Interviewer: The target is small ribosomal subunit protein uS10: MSKLNIKVKGFDHSLVEQAAKKIYTVAKSAGAEKVSGPIPLPTKRDEVTILRSVHVNKKSREQFESRTHQRLVVITNPSAETQDKLNRLELPAGVDIQVKVK

The starting minibinder is: GEVERYFYFLYLLLERQPDEYSDRIIEAMEKLKEIAGYRGEKVDRAYRELDRVFRRYRRIFRRRGRLSERELERALRELERILDKHLEEIRQ

Designer: Every structure and outcome here is predicted, and none comes from a measurement.

Interviewer: What happens when the binder's tyrosine 8 goes to phenylalanine and aspartate 19 to glutamate?

Designer: Predicted binding is about the same, so the starting design remains our template, the best design so far. On helix 1, Phe8 rests against the target's Pro42 as tyrosine does, suggesting the hydroxyl is dispensable. On helix 2, the longer Glu19 still touches the target's Lys102, but its salt bridge moves from that lysine to Lys3.

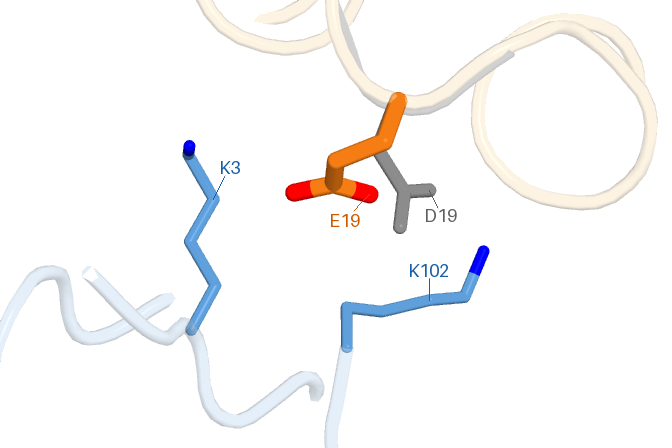
Aspartate 19 to glutamate, with the old side chain gray, the new one orange, and target residues Lys3 and Lys102 blue. The close-ups each come from a single predicted structure, whose polar contacts are dashed; a bond that most other predictions lack is treated as absent in the text.

Interviewer: What about methionine 29 to valine with lysine 33 to methionine?

Designer: This mutant is predicted to weaken binding. In the template's helix 2, Met29 lies against the target's Ile39, and Lys33 hydrogen bonds to the target backbone at Gly37 and Pro38. Valine has less reach and methionine cannot donate those bonds, but the mutant has no reliable placement, and neither mutation can be singled out.

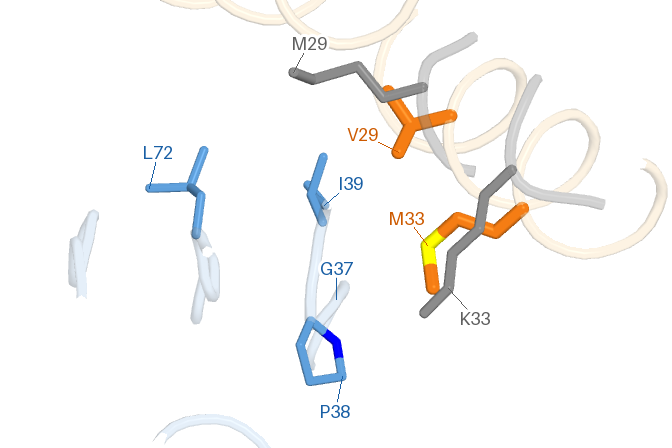
Methionine 29 to valine and lysine 33 to methionine, near target Gly37, Pro38, Ile39 and Leu72.

Interviewer: And glutamate 30 to aspartate?

Designer: It is predicted to strengthen binding and becomes the template. Asp30, on helix 2, keeps the hydrogen bond to the target's Ser36, gives up the one to the Gly37 backbone, and gains a salt bridge with Lys34. Binder Glu4 and Lys33 add packing against the target loop, while Tyr11 and Met29 lose some. The shorter acid may let the helices settle more favorably.

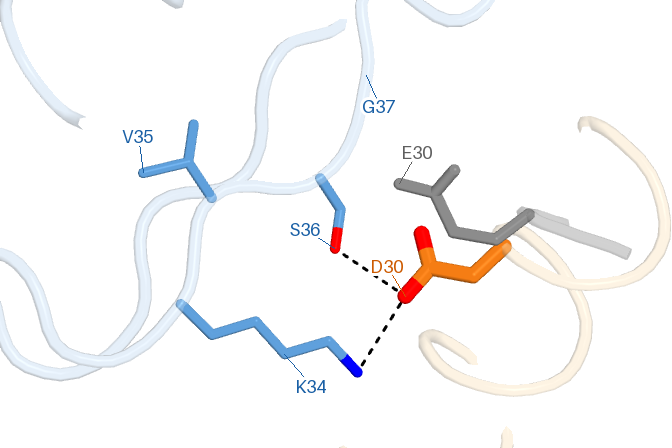
Glutamate 30 to aspartate, beside target Lys34, Ser36 and Gly37.

Interviewer: How does phenylalanine 7 to leucine with tyrosine 11 to tryptophan fare?

Designer: The pair is predicted to weaken binding greatly. In the template's helix 1, Phe7 covers the target's Ile39 and Pro40, and Tyr11 meets its Leu72. Both replacements are hydrophobic, yet no dependable complex emerges, so shape probably matters here too.

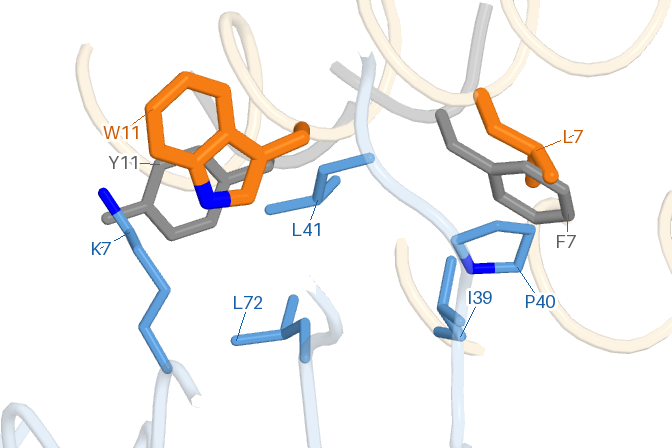
Phenylalanine 7 to leucine and tyrosine 11 to tryptophan, with target Ile39, Pro40 and Leu72.

Interviewer: What does tyrosine 11 to isoleucine do alone?

Designer: Predicted binding weakens sharply, and the binder's position becomes uncertain. This isolates Tyr11 as important. A short, branched side chain may be unable to reproduce the ring's contact with the target's Leu72.

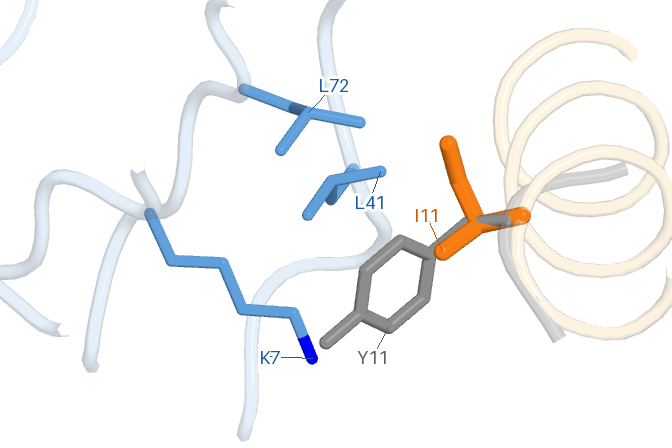
Tyrosine 11 to isoleucine, near target Lys7, Leu41 and Leu72.

Interviewer: And phenylalanine 7 to tyrosine with isoleucine 35 to valine?

Designer: Together they are predicted to weaken binding. Tyr7 keeps phenylalanine's contacts with the target's Ile39 and Pro40, while position 35 on helix 2 has no lasting target contact in either form. The contacts don't explain the loss.

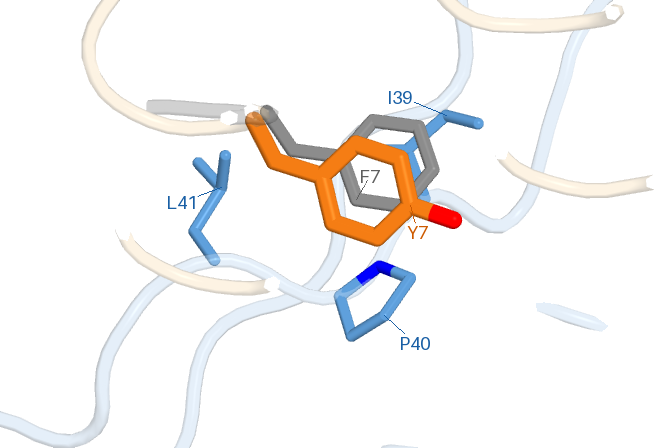
Phenylalanine 7 to tyrosine, beside target Ile39, Pro40 and Leu41.

Interviewer: What comes of isoleucine 26 to valine with lysine 33 to glutamine?

Designer: These helix 2 mutations are predicted to strengthen binding, and both join Asp30 in the template. Val26 still touches the target's Lys3 but no longer reaches its Val74. Gln33, like lysine, lies against the target's Gly37 and Ile39 and hydrogen bonds to its Pro38 backbone. Removing a positive charge near a lysine-rich surface may help, though the two effects cannot be separated.

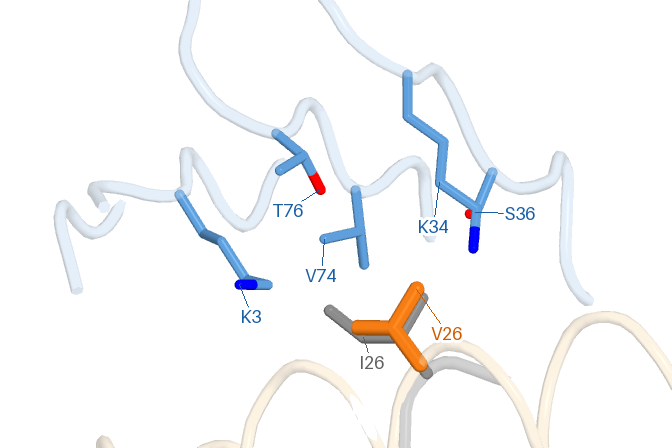
Isoleucine 26 to valine, with target Lys3, Lys34 and Val74.

Interviewer: How about glutamate 4 to serine with leucine 14 to arginine?

Designer: Binding is predicted to weaken greatly, with no trustworthy bound arrangement. In the template's helix 1, Glu4 lies along the target's Pro40, Leu41 and Pro42, and Leu14 meets its Asn5 and Val74. Serine may be too short, and arginine may bring unwelcome charge to a partly nonpolar patch.

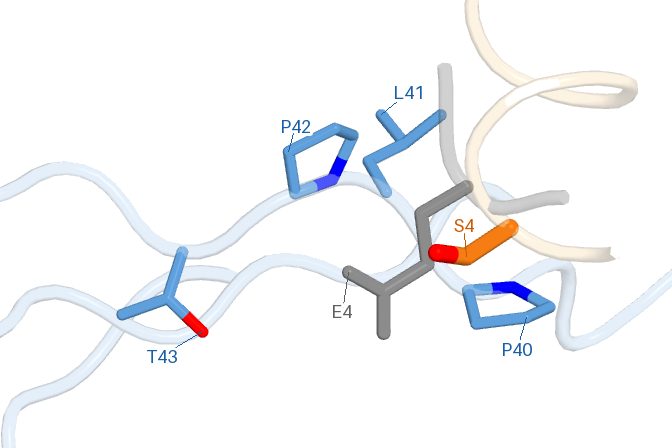
Glutamate 4 to serine, alongside target Pro40 through Thr43.

Interviewer: And glutamate 4 to glutamine with serine 22 to glutamate?

Designer: This too is predicted to weaken binding severely, leaving the docking unresolved. Glutamine keeps the length that Glu4 lays along the target loop but drops its charge. On helix 2, the small Ser22 sits against the target's Lys3, where glutamate might be crowded despite its complementary charge. Either could be responsible.

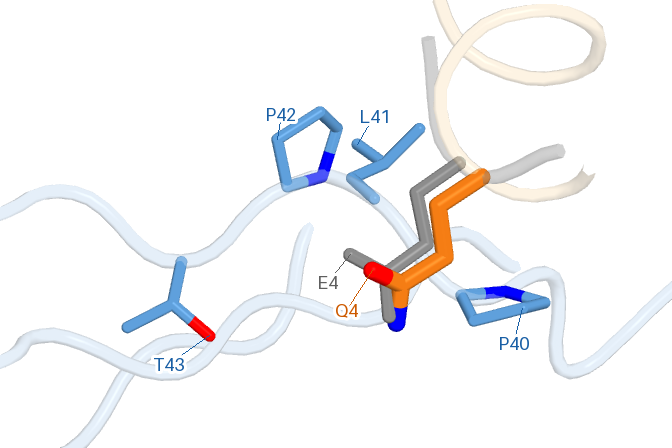
Glutamate 4 to glutamine, alongside target Pro40 through Thr43.

Interviewer: What about phenylalanine 7 to valine with serine 22 to aspartate?

Designer: Much weaker binding is predicted, and the new contacts are uncertain. Valine offers less surface than Phe7 to the target's Ile39 and Pro40, and aspartate may not fit serine's place against its Lys3. Both new residues also tend to form helices poorly.

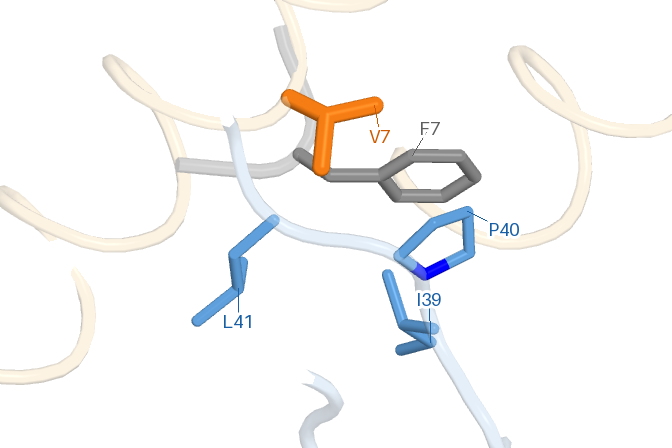
Phenylalanine 7 to valine, near target Ile39, Pro40 and Leu41.

Interviewer: What follows from glutamate 2 to proline with aspartate 30 to glutamate?

Designer: The mutant is predicted to weaken binding greatly. Position 2, at the start of helix 1, makes no persistent target contact either way. Glu30 retains the bonds to the target's Lys34 and Ser36 and adds packing on that serine. However, binder Glu4 loses target Pro40, Val26 loses target Lys3, and Glu27 loses its salt bridge to target Lys34. The longer acid may shift the binder, consistent with the earlier preference for aspartate, but proline could contribute.

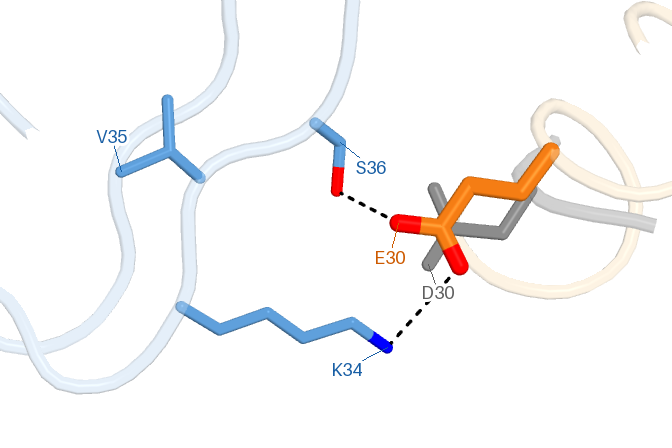
Aspartate 30 to glutamate, with target Lys34, Val35 and Ser36.

Interviewer: And tyrosine 8 to valine with tyrosine 11 to valine?

Designer: Predicted binding is far weaker, with no convincing complex. The template's rings contact the target's Pro42 and Leu72, respectively, and valines probably fall short. Given the isoleucine result, losing Tyr11 might suffice, so this says little about position 8.

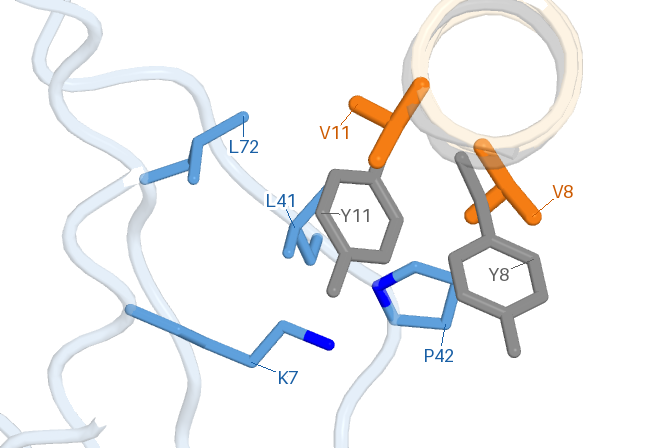
Tyrosine 8 to valine and tyrosine 11 to valine, near target Lys7, Leu41, Pro42 and Leu72.

Interviewer: How does methionine 29 to serine with aspartate 30 to serine do?

Designer: It is predicted to weaken binding drastically, and the binder cannot be placed reliably. The template's Met29 only grazes the target's Ile39 and Leu72, while Asp30 bonds to its Lys34 and Ser36. The serines remove both nonpolar bulk and negative charge, and either loss could matter.

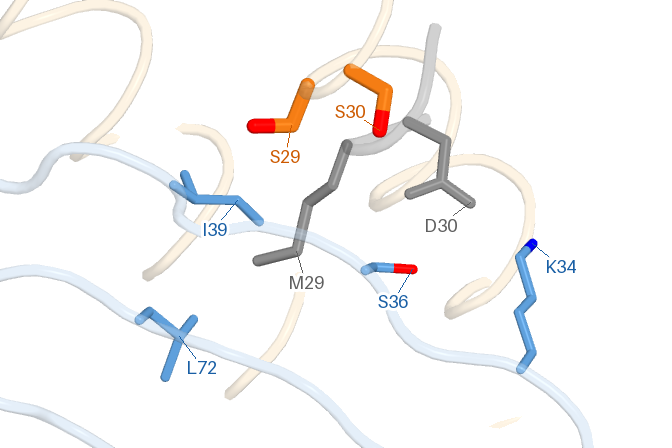
Methionine 29 to serine and aspartate 30 to serine, with target Lys34, Ser36, Ile39 and Leu72.

Interviewer: What about glutamate 15 to threonine with aspartate 30 to tyrosine?

Designer: A large weakening is predicted, again without a settled pose. In the template's helix 1, Glu15 forms a salt bridge with the target's Lys100, a hydrogen bond to its Asn5 and a backbone hydrogen bond with its Lys102. Threonine is shorter and neutral, while tyrosine puts a bulky ring where Asp30 meets target Lys34 and Ser36. Lost charge pairing and crowding are both plausible causes.

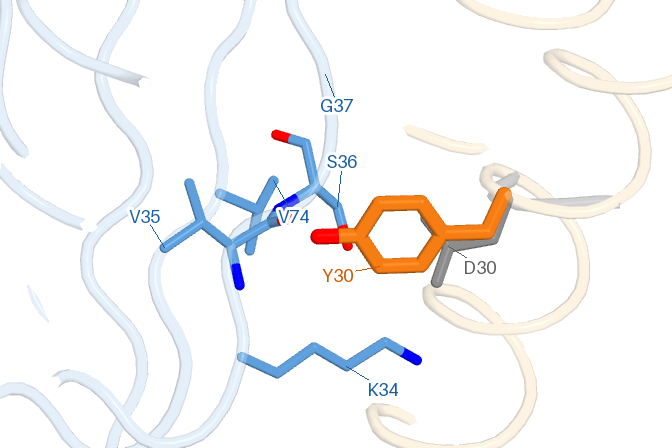
Aspartate 30 to tyrosine, laid onto the template's pose near target Lys34, Ser36 and Val74.

Interviewer: And aspartate 19 to asparagine with glutamine 33 to methionine?

Designer: This pair is predicted to strengthen binding, and both enter the template. Where Asp19 only brushes the target's Lys102, Asn19 rests against it and forms a hydrogen bond. Met33 gives up the target's Gly37 and Pro38 but keeps Ile39, which should suit a nonpolar chain. Neither earns the credit alone, but Met33 is evidently acceptable here, so its earlier setback may reflect Val29 or the different template.

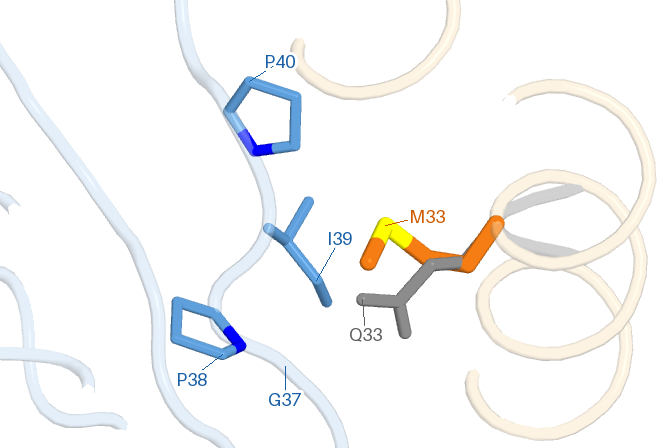
Glutamine 33 to methionine, beside target Gly37 through Pro40.

Interviewer: What does phenylalanine 54 to alanine do?

Designer: It is predicted to weaken binding, so Phe54 stays. Neither residue at this helix 3 position engages the target steadily, and binder Tyr11 even gains contact with target Leu41. The contacts don't account for the result; perhaps the ring supports the binder's own fold.

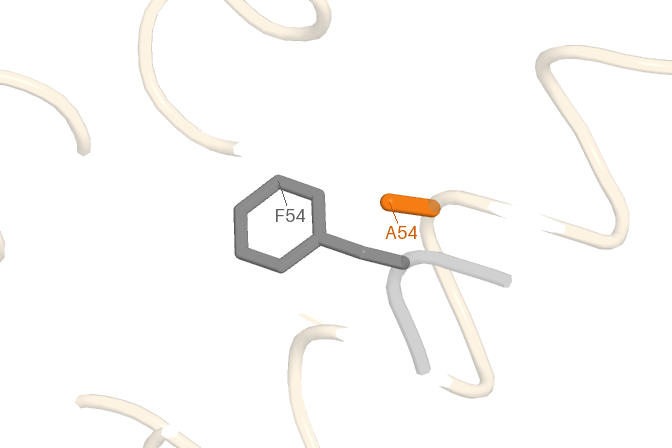
Phenylalanine 54 to alanine, with no target residue close enough to be drawn.

Interviewer: Which design is best overall?

Designer: The one carrying aspartate 19 to asparagine, isoleucine 26 to valine, glutamate 30 to aspartate and lysine 33 to methionine. Together these are predicted to strengthen binding greatly over the start, with a confidently modelled interface.

Its sequence is: GEVERYFYFLYLLLERQPNEYSDRIVEAMDKLMEIAGYRGEKVDRAYRELDRVFRRYRRIFRRRGRLSERELERALRELERILDKHLEEIRQ

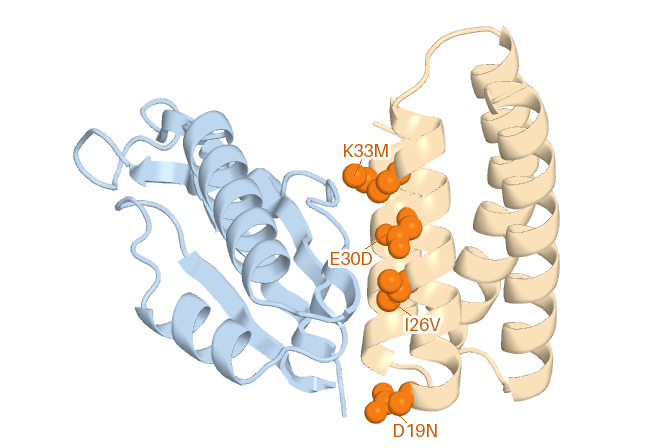
The final complex, with the target pale blue, the binder pale orange, and side chains that differ from the start as orange spheres.

Interviewer: So what does this target want from a binder?

Designer: The predictions favor closely fitted nonpolar contacts, bordered by acidic and polar groups that meet the target's lysines. On helix 1, that means Phe7 against target Ile39 and Pro40, an aromatic ring at position 8 against target Pro42, Tyr11 against target Leu72, and Leu14 against target Val74. Binder Glu4 follows the loop, and Glu15 pairs with target Lys100.

On helix 2, they favor the short acid Asp30 at target Lys34 and Ser36, Asn19 at target Lys102, compact Ser22 and Val26 at target Lys3, and Met29 and Met33 at target Ile39. Binder Asp23 and Glu27 supply salt bridges to target Lys3 and Lys34.

The clearest interface evidence concerns Tyr11 and Asp30, since the other contact positions change only in pairs or not at all. The predictions argue against small branched replacements for the rings at 7 and 11, a longer or uncharged residue at 30, and trimming Phe54 away from the interface. More tentatively, they discourage arginine at 14 and acids at 22, even with a target lysine close by.